Changing an antibody Fv against the sulfurtransferase TusA

The target was TusA, a small bacterial protein that relays sulfur to partner proteins.

Target sequence: MSETTLDLKGLKCPLPALKTRKAMTRLAEGDHLVVLTTDPMAEIDIPHFCQENGHALLSRERTDFGHRFLLSKGG

The site was mostly helical. It included a nonpolar patch around Cys13, Pro14 and Leu18, a basic stretch with Lys19, Arg21, Lys22 and Arg26, and a mixed surface running from Met41 to Asn53.

Starting Fv: VH: QVQLVQSGAEVKKPGSSVKVSCKASGYTFTKLYLSWVRQAPGQGLEYLGIILALVGFANYNEKFKGRVTITADKSTSTAYMELSSLRSEDTAVYYCARVGIYHPDEPDGLDVWGQGTMVTVSS VL: DVVMTQSPLSLPVTLGQPASISCRSSQSLEDSFGDTWLYWFQQRPGQSPRRLIYEASNRDSGVPDRFSGSGSGTDFTLKISRVEAEDVGVYYCMQMIQMPITFGQGTKLEIK

Backbone model:
Amino acid sequence: MSETTLDLKGLKCPLPALKTRKAMTRLAEGDHLVVLTTDPMAEIDIPHFCQENGHALLSRERTDFGHRFLLSKGG
Amino acid sequence: QVQLVQSGAEVKKPGSSVKVSCKASGYTFTKLYLSWVRQAPGQGLEYLGIILALVGFANYNEKFKGRVTITADKSTSTAYMELSSLRSEDTAVYYCARVGIYHPDEPDGLDVWGQGTMVTVSS
Amino acid sequence: DVVMTQSPLSLPVTLGQPASISCRSSQSLEDSFGDTWLYWFQQRPGQSPRRLIYEASNRDSGVPDRFSGSGSGTDFTLKISRVEAEDVGVYYCMQMIQMPITFGQGTKLEIK
Repeated sequence: MSETTLDLKGLKCPLPALKTRKAMTRLAEGDHLVVLTTDPMAEIDIPHFCQENGHALLSRERTDFGHRFLLSKGG
Repeated sequence: QVQLVQSGAEVKKPGSSVKVSCKASGYTFTKLYLSWVRQAPGQGLEYLGIILALVGFANYNEKFKGRVTITADKSTSTAYMELSSLRSEDTAVYYCARVGIYHPDEPDGLDVWGQGTMVTVSS
Repeated sequence: DVVMTQSPLSLPVTLGQPASISCRSSQSLEDSFGDTWLYWFQQRPGQSPRRLIYEASNRDSGVPDRFSGSGSGTDFTLKISRVEAEDVGVYYCMQMIQMPITFGQGTKLEIK
């Protein structure tokens, strides 16, 4: 089980979701992905991406720049 | 077969507004972003903005912020682009184009384009 | 904004000869995973743009293998190994590394 950080601060929709999708293709089931965002739309996009692709949203934390998401790659 | 079908050509006077429609079929309308791109006669391509139909949230090219409004109607699978305070330099063909963002088998980038809608702004 | 610069802007080519189109970006189009957010489009006269190449080098379904994309970082090339009459049109590069989406100025390919 690995953890990768994906820094998407400053990026606007649709890029946070697209880059998260691409990052997930390189991970194995159970791997963790930390996603950092500033775009308010990412609060909707990232959870929606996880739901549609069977990934787990383990946590969502508000930060001073926006949000930090912890995701787990599903099978 | 994925299709984006746009409304017909429009002739408008300066200072007015135009609303172009883009009806989607052959895929789940709410799952993908739709972008709007225009092309003035003999000129290149220019991005206007993008919308995620699921929630109706749109982002715009700053060049057009304040003049362009992009909306979506989930019940008809139709996106709209409205451009206000029209000027002669807004004469262009306006395209909608799909952006895939959520699934491994959905293409990324601007993979499917509408046929275009000619908007002519003249006095 | 990321500026995309194409050359040449006009490309007259003899039928059956190769053609090459350059696209340069004002910043790298590679993300932290090494993915390249560069795309090529063809617009035939009177038609909507059609995507030819995604992620710098991958041909779309149905695109002839005489089209190829290459390059990395800030320098990219679209090549046509043997130009055919149906290849007449304008070719655009596009970036999606950051918003707004931006296009090159276009390269008009003509048979001379």

Residues are numbered sequentially along each chain, not by an antibody scheme, and "the reference" means the best design at that point. Every structure and binding outcome here was a computed prediction, not a measurement.

1. At first pass, heavy-chain Y33L with light-chain D35N seemed to hurt predicted binding relative to the starting Fv. Heavy-chain Leu33 packed against target Pro14 and Leu18 but lacked tyrosine's hydrogen bond to Asp45. Light-chain Asn35 reduced a salt bridge with target Arg26 to a hydrogen bond. The weaker charge pairing may have mattered, although neither change was isolated.

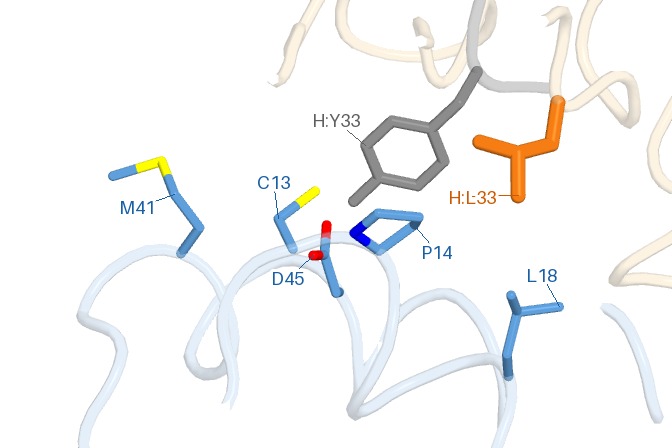
Heavy-chain Y33L, with the old side chain gray, the new one orange, and target Cys13, Pro14, Leu18, Met41 and Asp45 blue. The close-ups each come from a single predicted structure, whose polar contacts are dashed; the description keeps to bonds found in a majority of the models.

2. The predicted affinity conferred by heavy-chain I50R/L52G/F57V trailed far behind the reference. Heavy-chain Ile50 had rested on target Pro14, and heavy-chain Leu52 and Phe57 on target Met41. The mutant could not be placed reliably, so its contacts were unknown. Adding charge and removing bulk plausibly suited these nonpolar partners poorly.

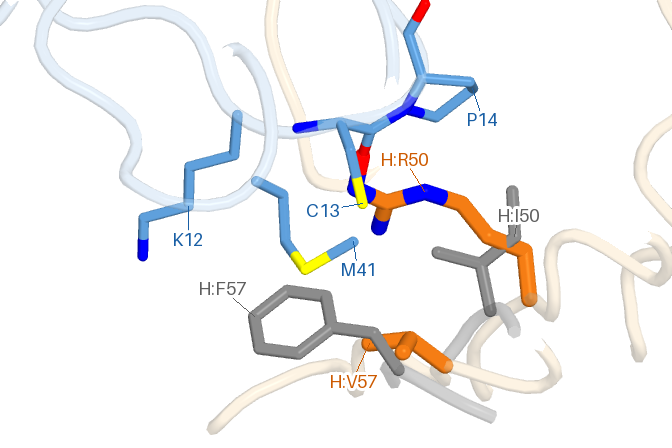
Heavy-chain I50R/F57V with target Lys12, Cys13, Pro14 and Met41.

3. For heavy-chain L54P/F57P with light-chain I97L, the modelled consequence for binding was little difference. Heavy-chain Pro54 only grazed target His48, where leucine had packed, while heavy-chain Pro57 still met target Met41. Light-chain position 97 stayed marginal. The pose shifted, and a new backbone hydrogen bond from heavy-chain Thr30 to target His48 may have helped compensate.

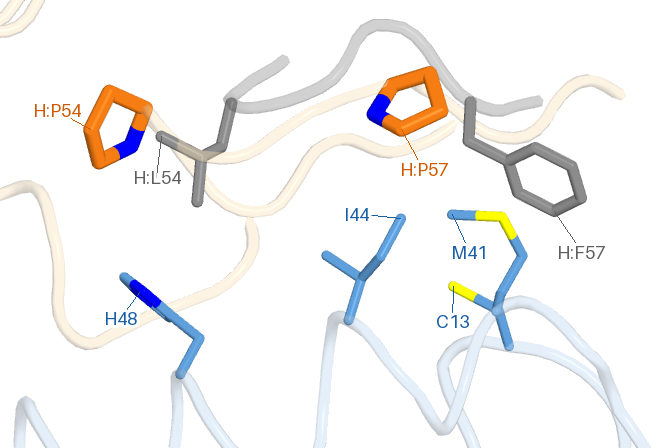
Heavy-chain L54P/F57P with target Cys13, Met41, Ile44 and His48.

4. The mutant with heavy-chain V99F and light-chain M96L was expected to bind more strongly than the reference. Heavy-chain Val99 had scarcely reached target Pro14 and Leu18, whereas phenylalanine packed against both, probably filling spare room over the nonpolar patch. Light-chain Leu96, like methionine, made only glancing contact, but its share could not be separated. Both changes were carried forward.

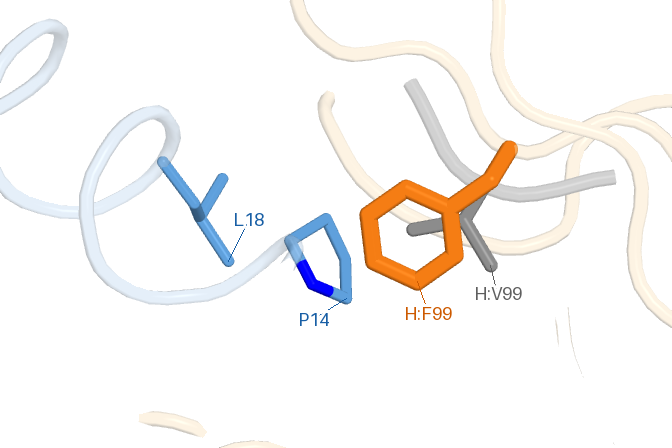
Heavy-chain V99F with target Pro14 and Leu18.

5. Set against the new reference, heavy-chain F57Y with light-chain F33I was predicted to bind about the same. Heavy-chain Tyr57 kept target Met41 and added Cys13. Light-chain Ile33 traded target Thr4 for Ala23 while holding Leu6 and Arg26, suggesting that this spot did not require an aromatic ring.

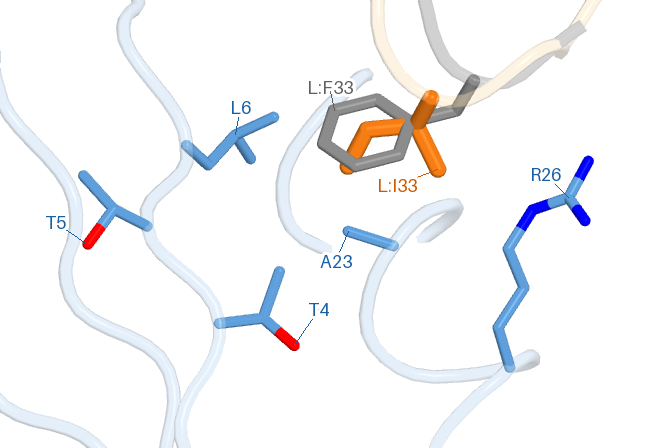
Light-chain F33I with target Thr4, Leu6, Ala23 and Arg26.

6. On a quick look, heavy-chain V55Y with light-chain A56V seemed neutral for computed binding. Heavy-chain Tyr55 retained target Ile44 and reached His48, but heavy-chain Leu54 lost that same histidine, perhaps an even exchange. Light-chain position 56 had no lasting target contact before or after.

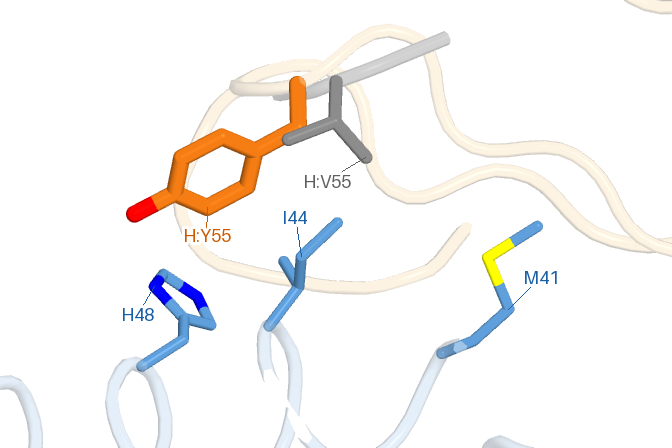
Heavy-chain V55Y with target Met41, Ile44 and His48.

7. The modelled affinity of heavy-chain L52M/G56D roughly equalled that of the reference. Methionine lay against target Ile44 and Asp45, where leucine had met Met41, and heavy-chain position 56 stayed out of contact. Elsewhere, heavy-chain Asp108 lost a salt bridge to target Arg21, possibly offsetting the new packing.

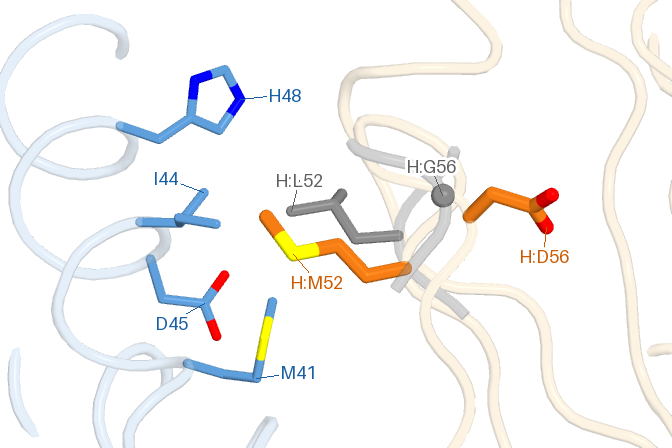
Heavy-chain L52M/G56D with target Met41, Ile44, Asp45 and His48.

8. Heavy-chain L52M/F57Y made no clear difference to predicted complex formation. Methionine again exchanged target Met41 for Ile44 and Asp45, and tyrosine again added target Cys13. Heavy-chain Asn59 lost its hold on that cysteine, so the packing appeared mainly to be redistributed.

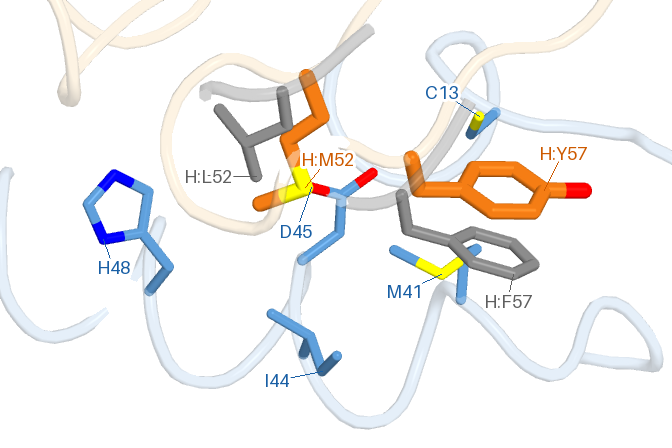
Heavy-chain L52M/F57Y with target Cys13, Met41, Ile44 and Asp45.

9. The heavy-chain Y33G/F57Y mutant was expected to bind on par with the reference. Glycine gave up all of tyrosine's contacts with target Cys13, Pro14 and Asp45, including the hydrogen bond. Neighbours may have covered for it: heavy-chain Leu52 and Tyr57 picked up target Cys13, and heavy-chain Tyr102 packed against target Asp45.

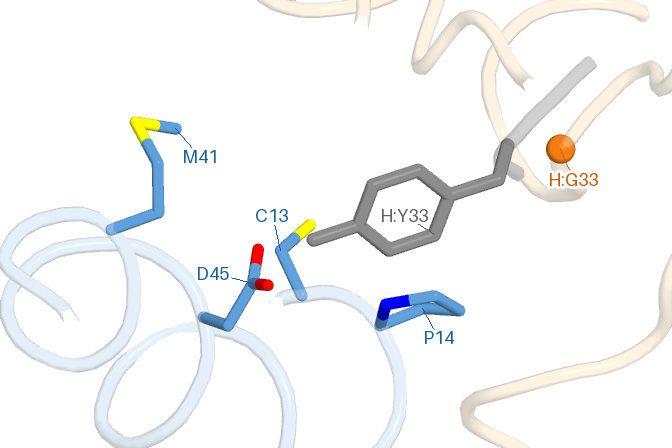
Heavy-chain Y33G with target Cys13, Pro14, Met41 and Asp45.

10. Compared with the reference, heavy-chain Y102H/P104W/D105Y was predicted to bind more weakly. Heavy-chain Tyr102 had packed against target Ala17, His48, Phe49 and Glu52 and hydrogen-bonded to Asp45 and Asn53; histidine kept only His48. Heavy-chain Trp104 swapped a backbone hydrogen bond to target Arg21 for packing against Met24 and Thr25, and heavy-chain Tyr105 found no steady partner. The new packing apparently could not repay the loop's losses.

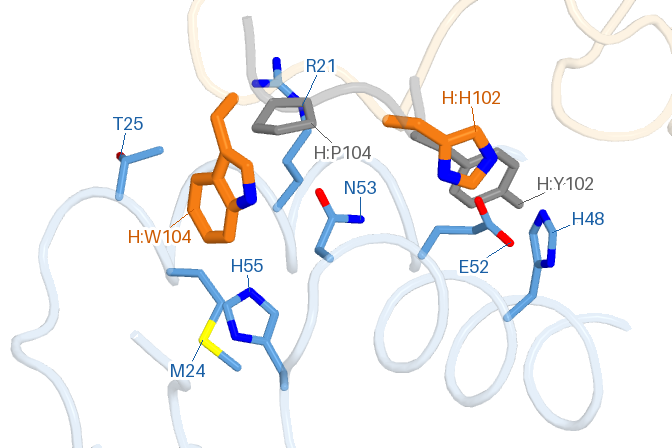
Heavy-chain Y102H/P104W with target Arg21, Met24, Thr25 and His48.

11. At a glance, heavy-chain Y33G/I101V with light-chain F33I seemed to leave predicted binding about level. Glycine again shed tyrosine's contacts, valine kept target Pro14 and Ala17 but released Leu18 and Arg21, and light-chain Ile33 met target Ala23 and Arg26. Heavy-chain Leu52, Phe57 and Tyr102 gained packing against the missing tyrosine's partners, which may explain the tolerance.

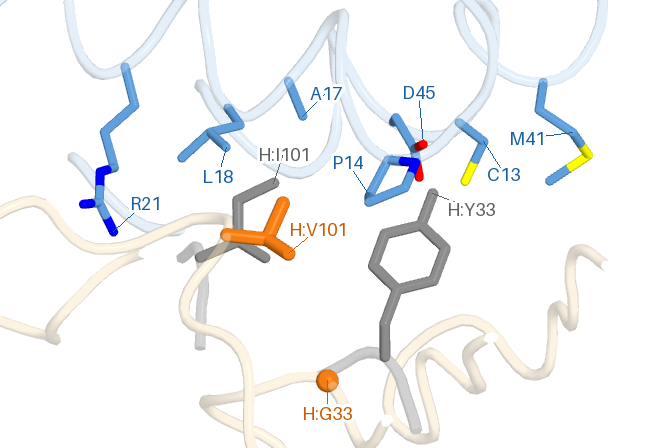
Heavy-chain Y33G/I101V with target Cys13, Pro14, Ala17, Leu18 and Asp45.

12. The computed affinity conferred by heavy-chain I101V/P104D about matched the reference. This time valine preserved isoleucine's contacts. Heavy-chain Asp104 formed a salt bridge with target Arg21 while heavy-chain Asp108 lost its own, so the arginine seemed simply to switch partners.

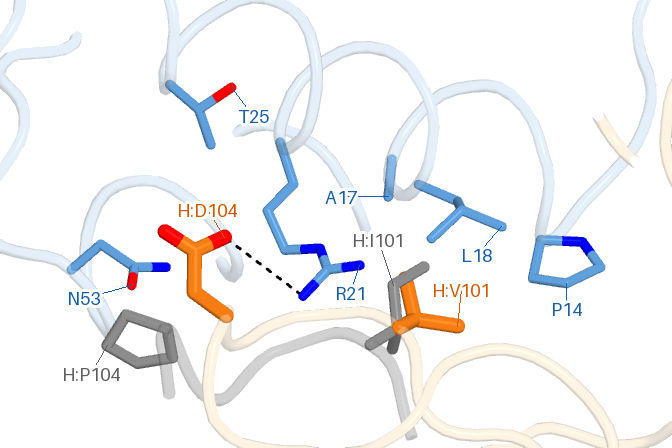
Heavy-chain I101V/P104D with target Pro14, Ala17, Leu18 and Arg21.

13. For heavy-chain L52M/P104E/D108G, the predicted consequence for binding was a gain. Methionine kept target Met41 and extended across Ile44, Asp45 and His48. Heavy-chain Glu104 retained the backbone hydrogen bond to target Arg21, adding a hydrogen bond to His55 and a salt bridge to Lys73. Glycine surrendered aspartate's packing against target Leu18 and its bridge to Arg21, but may have let the loop settle differently. No change could be credited alone, and all three were carried forward.

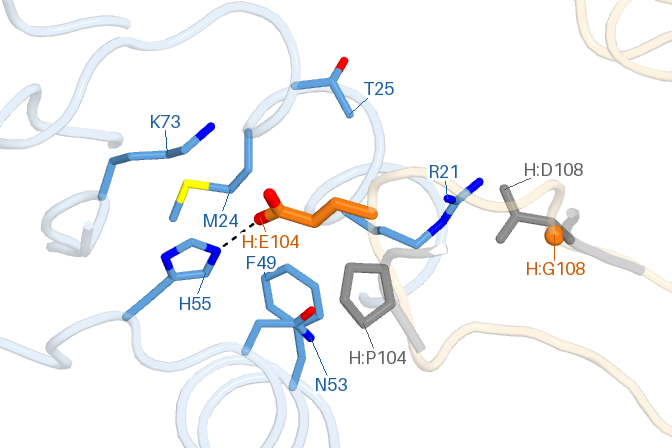
Heavy-chain P104E/D108G with target Arg21, Asn53, His55 and Lys73.

14. The heavy-chain M52V/Y102P/E104F mutant was expected to bind more weakly than this new reference. Valine reached only target Met41. Proline leaned on target Arg21 but lost tyrosine's backbone hydrogen bond to Asn53, and phenylalanine replaced glutamate's polar contacts with packing against target Thr25. Shorter reach and lost polar pairing could both have contributed.

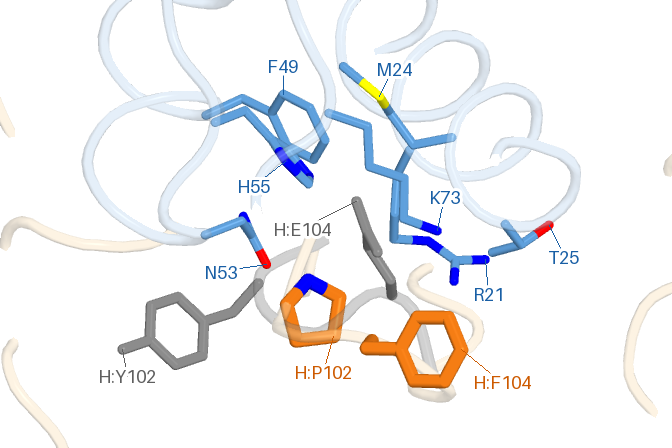
Heavy-chain Y102P/E104F with target Arg21, Thr25, Asn53 and Lys73.

15. Versus the reference, heavy-chain I101V/H103Q/E104D bound about the same in the model. Valine held only target Ala17, and glutamine remained as peripheral as histidine. The shorter aspartate kept the backbone hydrogen bond to target Arg21 but missed His55 and Lys73, suggesting that those two contacts were dispensable.

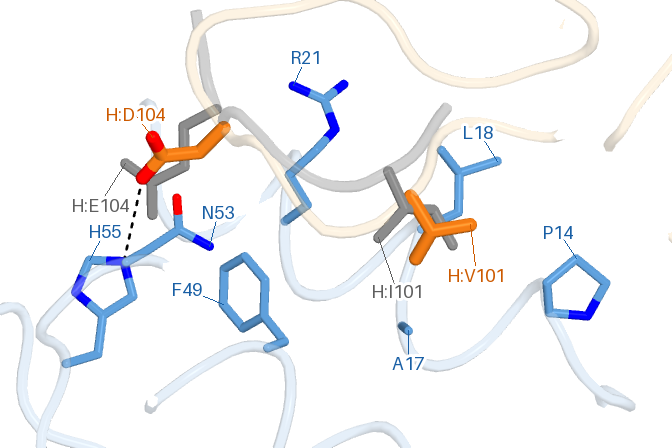
Heavy-chain I101V/E104D with target Ala17, Leu18, Arg21 and His55.

16. On first inspection, heavy-chain I101D/Y102N with light-chain W37D seemed to hurt predicted binding severely. Both heavy-chain positions lost steady contact, including isoleucine's cover of target Pro14, Ala17 and Leu18. Light-chain Trp37 had lain across target Leu18, Lys19 and Lys22, whereas aspartate offered only a salt bridge to Lys19. Charge was probably a poor substitute for broad nonpolar packing.

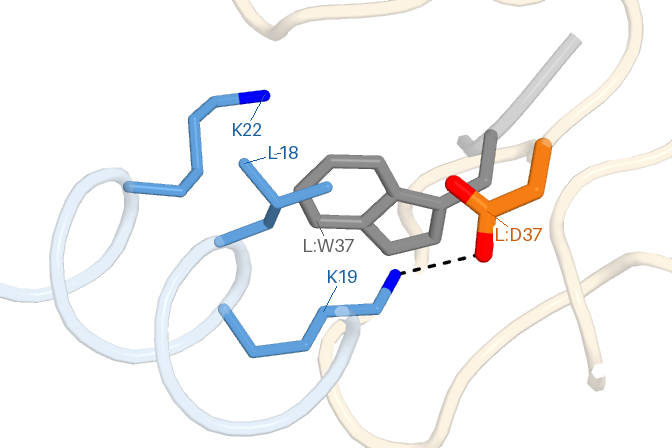
Light-chain W37D with target Leu18, Lys19 and Lys22.

17. The predicted affinity of heavy-chain E104L with light-chain M99K fell far below the reference. Leucine lost glutamate's bonds to target Arg21, His55 and Lys73. Light-chain Lys99 abandoned methionine's packing against target Pro14 and Leu15 and remained beside Lys12, where like charges may have repelled.

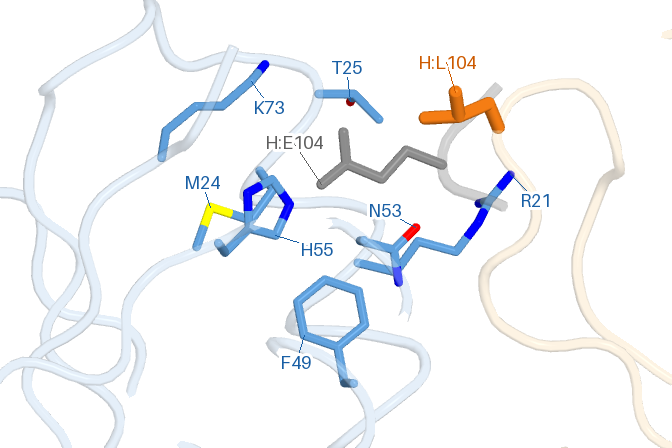
Heavy-chain E104L with target Arg21, Asn53, His55 and Lys73.

18. For heavy-chain F99Y/Y102R with light-chain L96V, the modelled effect on complex formation was a large loss. Heavy-chain Tyr99 kept target Leu18 but lost Pro14, perhaps because its hydroxyl suited the nonpolar patch poorly. Arginine dropped the backbone hydrogen bond to target Asn53, and valine no longer reached target Leu18. The three effects could not be separated.

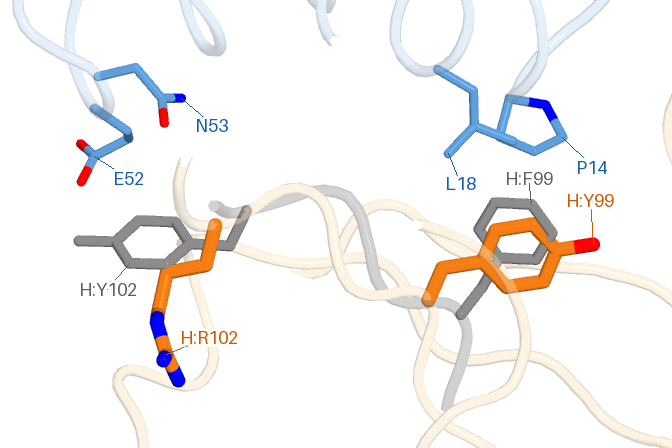
Heavy-chain F99Y/Y102R with target Pro14, Leu18, Glu52 and Asn53.

The best design overall was mutant 13, carrying heavy-chain L52M/V99F/P104E/D108G and light-chain M96L. It was predicted to bind far better than the starting Fv, with a confidently modelled interface.

Final Fv: VH: QVQLVQSGAEVKKPGSSVKVSCKASGYTFTKLYLSWVRQAPGQGLEYLGIIMALVGFANYNEKFKGRVTITADKSTSTAYMELSSLRSEDTAVYYCARFGIYHEDEPGGLDVWGQGTMVTVSS VL: DVVMTQSPLSLPVTLGQPASISCRSSQSLEDSFGDTWLYWFQQRPGQSPRRLIYEASNRDSGVPDRFSGSGSGTDFTLKISRVEAEDVGVYYCMQLIQMPITFGQGTKLEIK

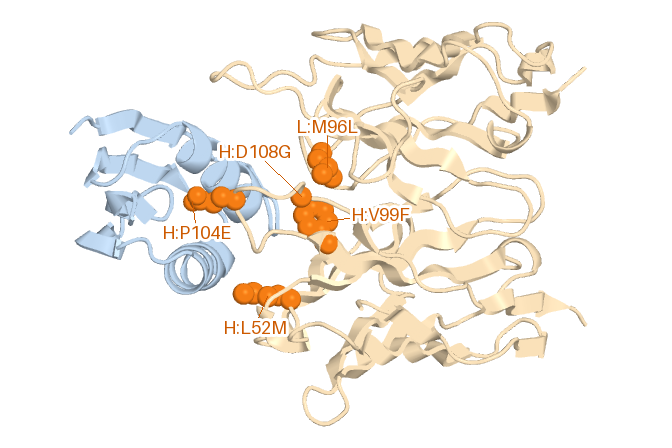
The final complex, with the target pale blue, the binder pale orange, and side chains that differ from the start as orange spheres.

Above all, the predictions favored nonpolar cover for target Pro14, Leu15, Ala17 and Leu18. This came from heavy-chain Phe99, Ile50 and isoleucine or valine at 101, together with light-chain Trp37, Leu96 and Met99. Heavy-chain methionine or leucine at 52 suited the surface around target Met41, and every mutant replacing heavy-chain Tyr102 fared worse.

Toward the target's basic residues, the favored design placed acids at light-chain 35 and 55 and at heavy-chain 104, where aspartate also served. Heavy-chain 54, 55 and 57 and light-chain 33 tolerated some variation, and heavy-chain 33 accepted glycine. Although changes were always judged in combination, the predictions argued against bulky nonpolar residues at heavy-chain 104 and against charged or polar replacements facing the nonpolar patch.